The target, a DUF952 domain-containing protein from Palleronia marisminoris: MRIYKVFRAAEWAELERAGETAGSLDDQRDGFIHFSTKDQLGGTLAKHFQGEHGLILAAVETEGLHDRDLKWEAAANGKDYPHLYRPLSLDDVVWHHEIPREGVDTMGLGDE

The starting binder, a nanobody of 112 residues: EVQLVESGGGLVQAGGSLRLSCVASGITLSPNSQAWYRQPPGNERDWVATIMGRIPAAADSVKGRFTVSRDNAKNTLYLQMNSLEPEDTATYYCWDRFNRIWGQGTLVTVSS

Predicted starting complex, target first:
Amino acid sequence: MRIYKVFRAAEWAELERAGETAGSLDDQRDGFIHFSTKDQLGGTLAKHFQGEHGLILAAVETEGLHDRDLKWEAAANGKDYPHLYRPLSLDDVVWHHEIPREGVDTMGLGDE
Amino acid sequence: EVQLVESGGGLVQAGGSLRLSCVASGITLSPNSQAWYRQPPGNERDWVATIMGRIPAAADSVKGRFTVSRDNAKNTLYLQMNSLEPEDTATYYCWDRFNRIWGQGTLVTVSS
Repeated sequence: MRIYKVFRAAEWAELERAGETAGSLDDQRDGFIHFSTKDQLGGTLAKHFQGEHGLILAAVETEGLHDRDLKWEAAANGKDYPHLYRPLSLDDVVWHHEIPREGVDTMGLGDE
Repeated sequence: EVQLVESGGGLVQAGGSLRLSCVASGITLSPNSQAWYRQPPGNERDWVATIMGRIPAAADSVKGRFTVSRDNAKNTLYLQMNSLEPEDTATYYCWDRFNRIWGQGTLVTVSS
């Protein structure tokens, strides 16, 4: 199954420089890295990234993650979100692309 | 059977230092994330610092003064507290988010 992380450009640059990241400041405070499924991306962008440009979408396969590191946990809206309880390695990332101005829905995110 | 046990608290003069320990039993701390929280008298529990893998983060109020670390061989989380101030007076708690386990806390009192 494919899950996604939205990075600000500086956050992505730090992952590339360091080889790993503990996520955003909110992720670090919460103690896990917040991911989204394809269907959750619209909500994530609207809630946390409204009006931002130059965002990087990174894709990760859950099959490449150890079960002890990934939990699906309910958010305030009652839906389960994927949470990674370890640093994300650059090696975990299947691909990354800038999100187009036209929005994430135009990226052709498919059946993964 | 699963426990987090804090130690190292006590009375210290302003400007002093303390090192807190949190020994885990029944779980392995690595590679997950752990945090220190503190509860000042009559106040809510506040985030102090988190370590995820080898990546530490700290609240702005303690950044540069407090350092979180983990010794995986000893299954122990540490908080090194330097340049202590009276406002650092609190009960300090160890937190494992993945397993949702709190320690019982250790009291730190900083006198002026």

Residues are numbered sequentially along each chain, not by an antibody scheme. Structures and outcomes alike were computed rather than measured, so every verdict on binding is a prediction.

The site joined two stretches of the target, Glu20 to Ile33 and Arg68 to Pro87. The nanobody's CDR2 lay along the first and reached across to Arg86 and Pro87, while CDR1 touched Gly31 and framework Trp47 rested on Arg29. CDR3 mainly faced the second stretch, where the binder's Arg100 formed a salt bridge with the target's Glu73. Each variant was made from, and compared with, the best design so far, called the reference.

## Variant 1: Phe98

In the binder's CDR3, phenylalanine 98 was changed to proline. Phe98 had packed against the target's Arg68, Lys71 and Tyr85 and hydrogen-bonded to Lys71 through its backbone. The swap decreased predicted affinity. Proline kept only the Tyr85 contact. It lacks both an aromatic ring and a backbone NH, which probably cost more than new hydrogen bonds from CDR1 repaid.

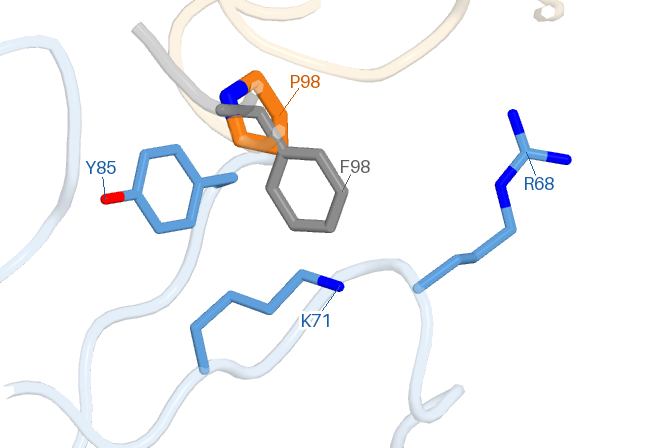
Phenylalanine 98 (gray) to proline (orange), with the target's Arg68, Lys71 and Tyr85 (blue). Each close-up shows one of several predicted models, with close polar atoms joined by dashes; a bond that most other predictions lack is treated as absent in the text.

## Variant 2: Ala57

Alanine 57, a CDR2 residue resting on the target's Gln28, went to glutamine. With this swap, the modelled complex seemed about as tightly bound. Glutamine also reached the target's Leu25, but the extra contact brought no evident benefit, and alanine stayed.

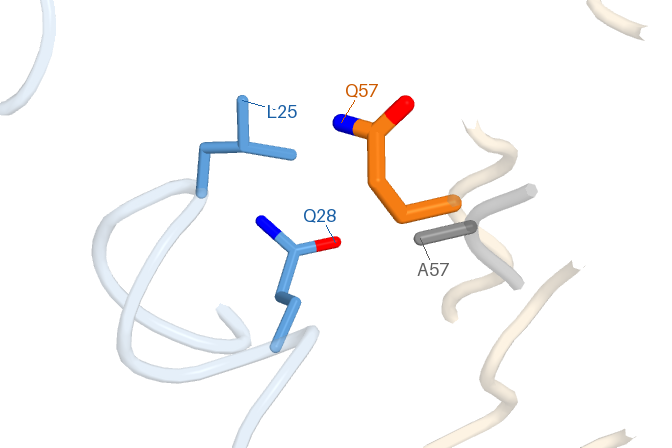
Alanine 57 to glutamine, with the target's Leu25 and Gln28.

## Variant 3: Leu29

Leucine 29 in CDR1, which had no lasting contact with the target, became phenylalanine. The variant showed essentially no change in predicted affinity. The ring likewise stayed off the interface, which presumably explains the result, and the swap was dropped.

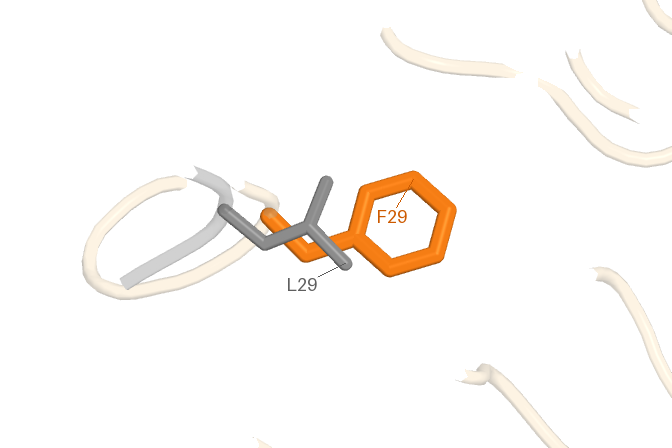
Leucine 29 to phenylalanine, with no target residue near enough to draw.

## Variant 4: Met52

Methionine 52 in CDR2 was changed to lysine. It had nestled among the target's Ala22, Gly31, Phe32, Ile33, Arg86 and Pro87. Predicted affinity fell steeply, and the binder could no longer be placed reliably. Lysine is similarly long and flexible, but its charge would be costly to bury in a largely nonpolar pocket flanked by an arginine.

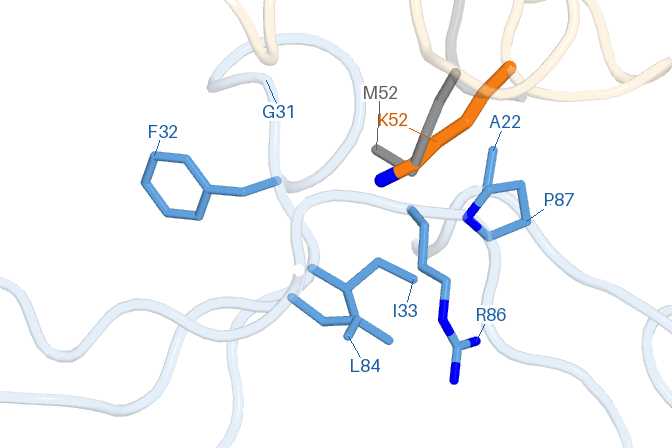
Methionine 52 to lysine, with target residues including Ala22, Phe32, Ile33, Arg86 and Pro87.

## Variant 5: Phe98

Phenylalanine 98, lying against the target's Arg68, Lys71 and Tyr85, went to aspartate. The computed outcome was strongly negative for binding. Aspartate only grazed Lys71 and Tyr85, and the backbone hydrogen bond disappeared. Despite the positive charges nearby, no salt bridge formed, suggesting that this patch offered mainly a packing surface, made from the tyrosine ring and the aliphatic stems of arginine and lysine.

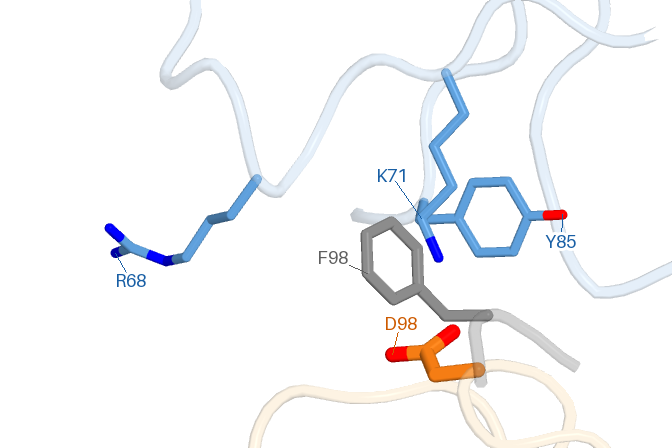
Phenylalanine 98 to aspartate, with the target's Arg68, Lys71 and Tyr85.

## Variant 6: Phe98

The same phenylalanine 98 was changed to asparagine. This swap lowered predicted affinity. Asparagine retained the backbone hydrogen bond to the target's Lys71 and the contact with Tyr85, but no longer packed on Arg68 or Lys71. The hydrogen bond apparently could not substitute for the ring's broad surface.

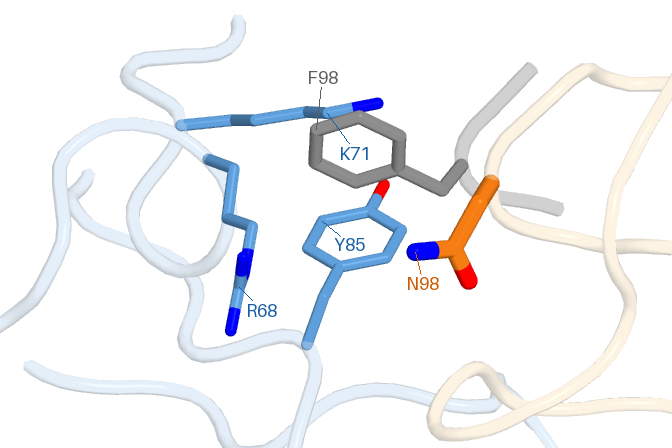
Phenylalanine 98 to asparagine, with the target's Arg68, Lys71 and Tyr85.

## Variant 7: Pro56

Proline 56 in CDR2, which only brushed the target's Gln28, became aspartate. The modelled complex seemed more loosely bound. Aspartate made the same marginal contact, so the contacts did not explain the loss, and the starting design remained the reference.

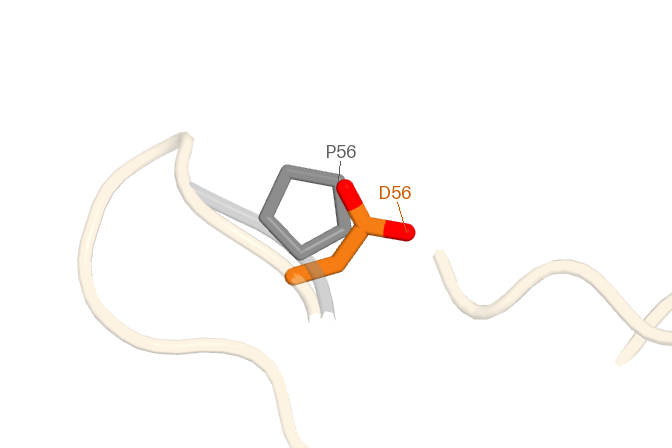
Proline 56 to aspartate, with no target residue near enough to draw.

## Variant 8: Arg97

Arginine 97 in CDR3, packed against the target's Phe32 and Tyr85, went to histidine. The prediction was a gain in affinity, and this variant became the reference. Histidine hydrogen-bonded to the backbone of the target's Asp30 and packed on Gly31 and Tyr85. The binder's Asn32 also gained hydrogen bonds to Asp69 and the Tyr85 backbone. A shorter residue may have let the binder sit more snugly.

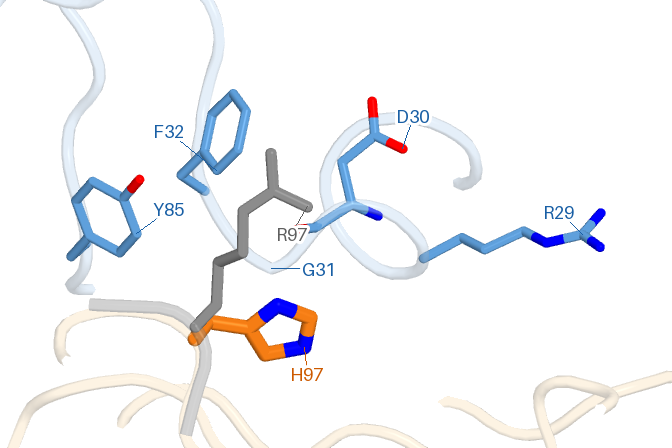
Arginine 97 to histidine, with the target's Arg29, Asp30, Gly31, Phe32 and Tyr85.

## Variant 9: Pro56 and Phe98

Two swaps came together, proline 56 to threonine and phenylalanine 98 to tyrosine. Pro56 had skimmed the target's Gln28, while Phe98 now packed on Arg68, Asp69, Lys71 and Tyr85. Predicted affinity rose, and both swaps entered the reference. Thr56 remained peripheral. Tyr98 kept the packing on Lys71 and Tyr85 and the backbone bond to Lys71, and added a hydrogen bond to the Arg68 backbone. A ring bearing a hydroxyl plausibly suited this patch, but neither swap was tested alone, so the credit could not be assigned.

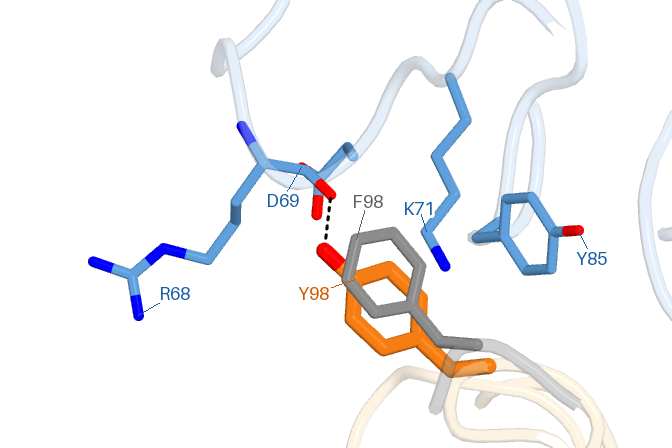
Phenylalanine 98 to tyrosine, with the target's Arg68, Asp69, Lys71 and Tyr85.

## Variant 10: Ser33

Serine 33 in CDR1, which sat against the target's Gly31, was changed to threonine. The computed effect on binding was sharply negative. Threonine packed on Gly31 and hydrogen-bonded to its backbone, while the binder's Met52 lost contact with that glycine and His97 stopped packing on Asp30. The added methyl may have disturbed a close fit, though these shifts hardly accounted for so large a loss.

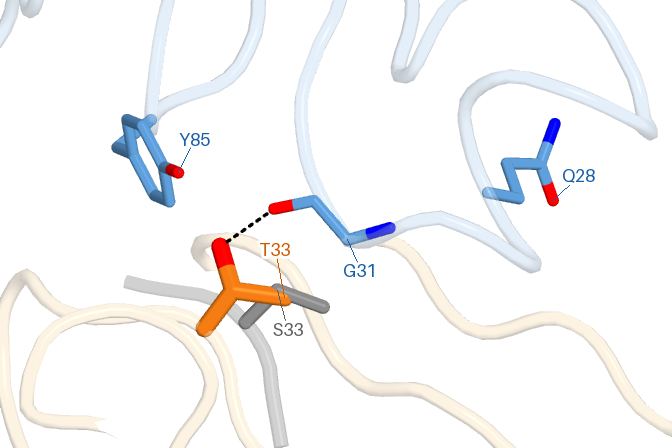
Serine 33 to threonine, with the target's Gln28, Gly31 and Tyr85.

## Variant 11: Ser33 and Ile55

Serine 33 went to isoleucine, and isoleucine 55 in CDR2 to leucine. The serine had touched the target's Gly31, and Ile55 had covered Glu20, Thr21, Ala22 and Pro87. Together the swaps decreased predicted affinity. Leu55 kept the same partners. Ile33 additionally reached Tyr85, while the binder's Asn32 hydrogen-bonded to Arg68 instead of the Tyr85 backbone. Crowding at position 33 was possible, but the two effects could not be separated.

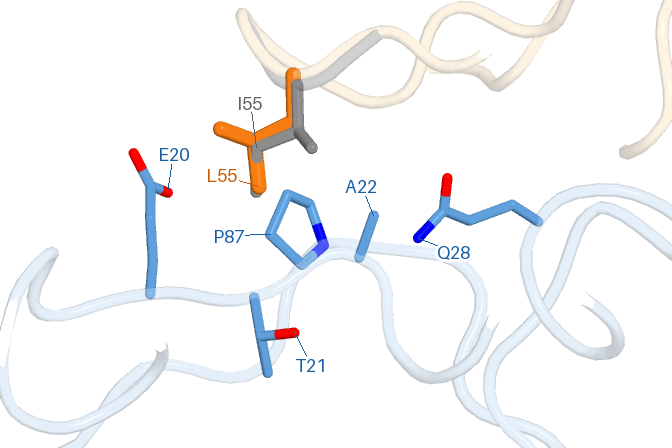
Isoleucine 55 to leucine, with the target's Glu20, Thr21, Ala22, Gln28 and Pro87.

## Variant 12: Ile55

Isoleucine 55, spanning the target's Glu20, Thr21, Ala22 and Pro87, became threonine. The modelled complex seemed roughly as tightly bound. Threonine packed on Ala22 and Gln28 instead, and the binder's Thr50 and Met52 lost some contacts while its Pro31 gained one with Arg86. The position evidently tolerated a smaller, polar residue, but isoleucine was retained.

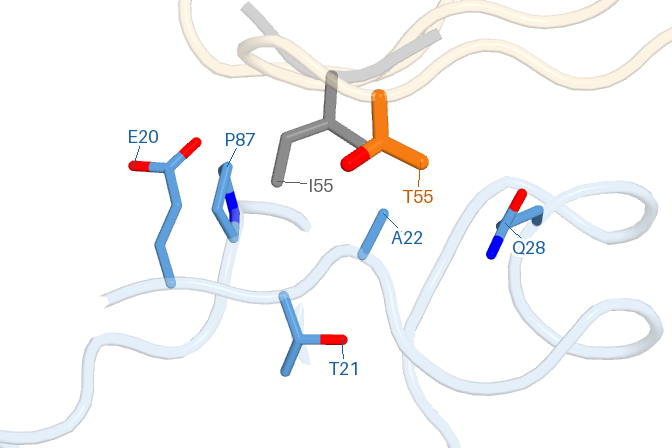
Isoleucine 55 to threonine, with the target's Glu20, Thr21, Ala22, Gln28 and Pro87.

## Variant 13: Ser33

Serine 33, against the target's Gly31, was changed to aspartate. The variant showed a large loss in predicted affinity, and no dependable binding arrangement emerged. A carboxylate pressed toward the target's backbone would probably have shed water without finding a compensating partner.

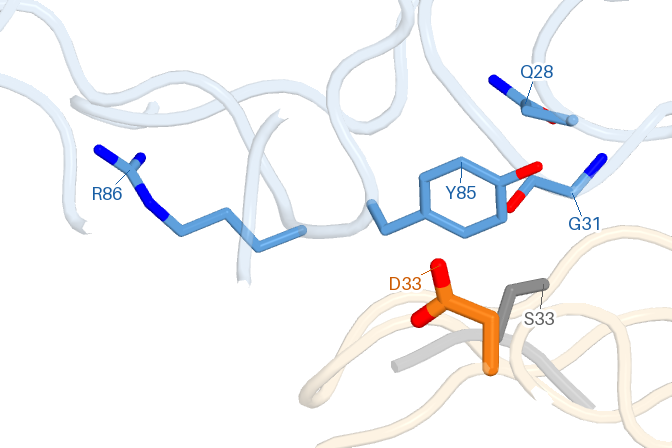
Serine 33 to aspartate, with the target's Gln28, Gly31, Tyr85 and Arg86.

## Variant 14: Arg54 and Ile55

In CDR2, arginine 54 went to serine and isoleucine 55 to valine. Arg54 had formed a salt bridge with the target's Glu20, and Ile55 had packed on Glu20, Thr21, Ala22 and Pro87. Predicted affinity fell. Serine offered Glu20 only a hydrogen bond, and valine no longer reached Thr21 or Pro87. Since threonine had been tolerated at 55, the missing salt bridge was the likelier cause, although it was not isolated.

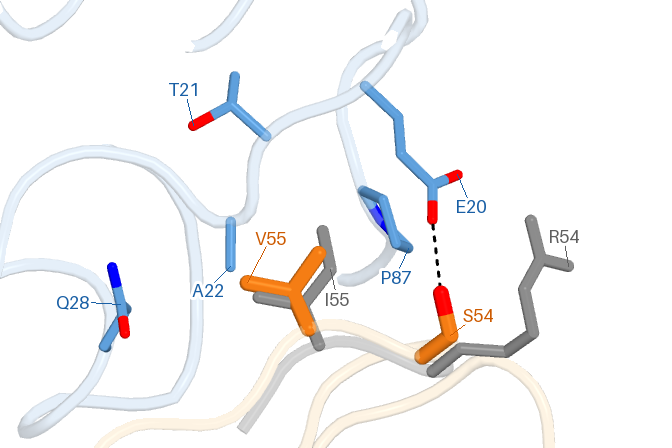
Arginine 54 to serine and isoleucine 55 to valine, with target residues including Glu20, Ala22 and Pro87.

## Variant 15: Ser33 and Ile55

Serine 33, beside the target's Gly31, became tyrosine, and isoleucine 55, over Glu20 to Ala22 and Pro87, became proline. The computed outcome was heavily negative for binding, and the binder's position became uncertain. Tyrosine may have been too bulky, proline may have distorted CDR2, or both.

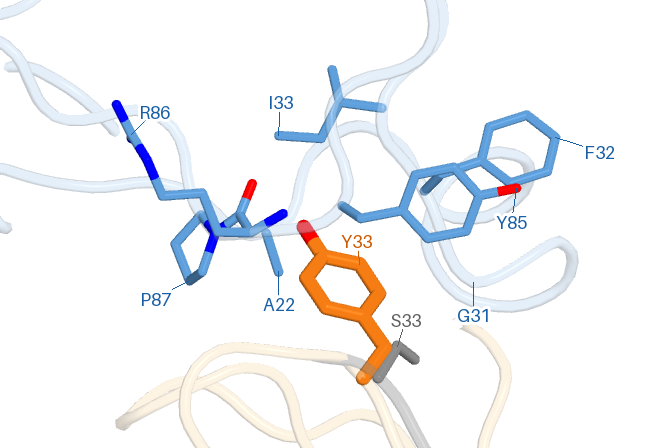
Serine 33 to tyrosine, with target residues including Gly31, Phe32, Tyr85 and Arg86.

## Variant 16: His97

Histidine 97 went to proline. In the current reference, it packed on the target's Asp30 and Gly31 and hydrogen-bonded to the Arg29 backbone. The swap left predicted affinity about the same and was not kept. Proline touched only Gly31, but the binder's Tyr37 took over the bond to Arg29 and its Ser33 bonded to the Gly31 backbone, perhaps offsetting the lost contacts.

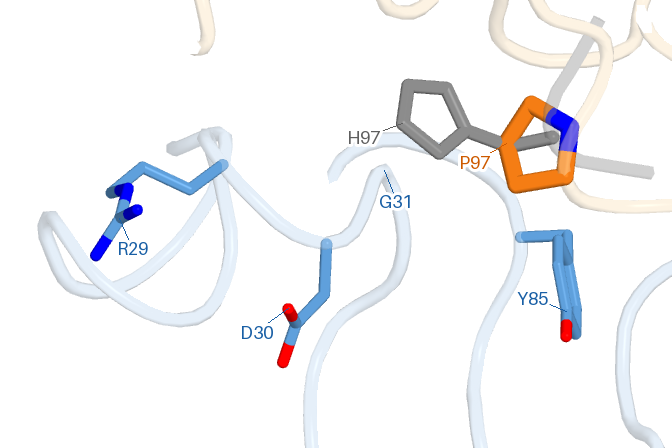
Histidine 97 to proline, with the target's Arg29, Asp30, Gly31 and Tyr85.

## Variant 17: His97

Histidine 97, with the same contacts to the target's Arg29, Asp30 and Gly31, was changed to serine. The modelled complex seemed more tightly bound, and this became the reference. Serine packed on Gly31 and hydrogen-bonded to its backbone, while the binder's Tyr37 again bonded to the Arg29 backbone. Like proline, serine apparently left room for Tyr37, but it also supplied a hydrogen bond of its own.

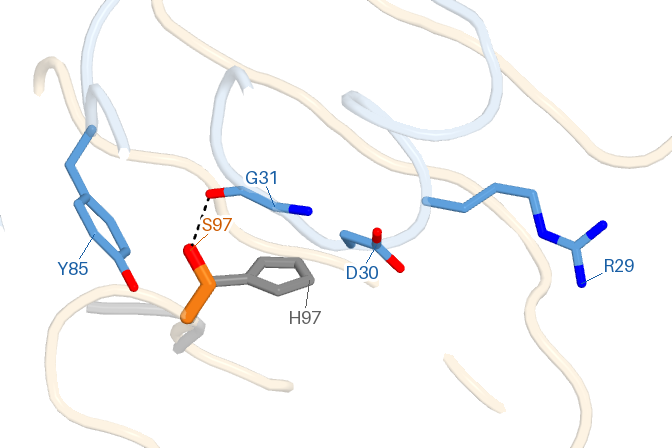
Histidine 97 to serine, with the target's Arg29, Asp30, Gly31 and Tyr85.

## Variant 18: Ser33

Serine 33, still resting on the target's Gly31, went to histidine. The prediction was a loss in affinity, so serine stayed. Histidine kept the Gly31 contact and hydrogen-bonded to the Gln28 backbone, but the binder's Thr50 and Ala57 lost their hold on Gln28. The larger side chain seemed to win its bond by displacing its neighbors.

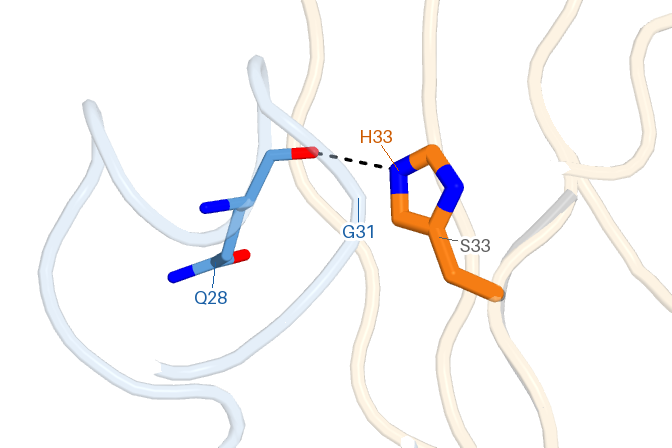
Serine 33 to histidine, with the target's Gln28 and Gly31.

## The best design and what the target wants

The best design was variant 17: EVQLVESGGGLVQAGGSLRLSCVASGITLSPNSQAWYRQPPGNERDWVATIMGRITAAADSVKGRFTVSRDNAKNTLYLQMNSLEPEDTATYYCWDSYNRIWGQGTLVTVSS

It carried proline 56 to threonine, arginine 97 to serine and phenylalanine 98 to tyrosine. Its interface was modelled with confidence, and it was predicted to bind far better than the starting design.

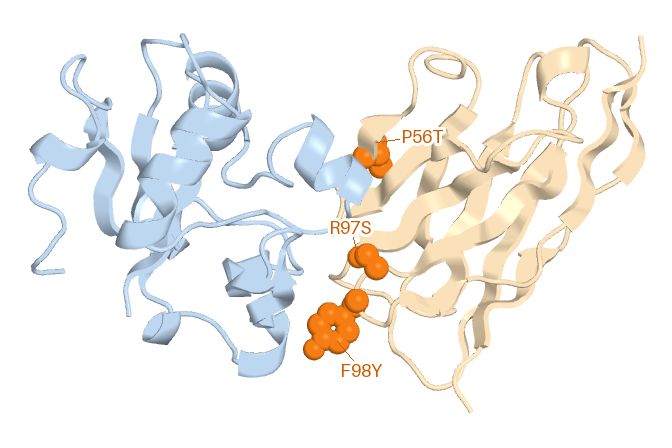
The final complex, with the target pale blue, the binder pale orange and the changed side chains as orange spheres.

The predictions favored two packing anchors on the binder: methionine at 52, in the pocket around the target's Phe32, Ile33 and Pro87, and an aromatic ring at 98, against Arg68, Lys71 and Tyr85. Tyrosine served there in the best design, though it was tested only alongside Thr56. Lysine at 52 and proline, asparagine or aspartate at 98 were all disfavored.

Against the target's Gly31, the predictions favored small, polar residues, with serine at both 33 and 97. Every variant that replaced Ser33 had lower predicted affinity, although the penalty did not track side-chain size. The surrounding backbone offered hydrogen bonds, taken up by the binder's Thr50 at Gln28, Tyr37 at Arg29 and Asn32 at Tyr85.

The best model also retained the salt bridges from the binder's Arg54 to Glu20 and from Arg100 to Glu73, though neither was tested alone. Binder positions 29, 55 and 57 each tolerated a swap without predicted gain, whereas aspartate at 56 was disfavored. Above all, the predictions argued against putting charge into the packing anchors or adding bulk or charge at position 33.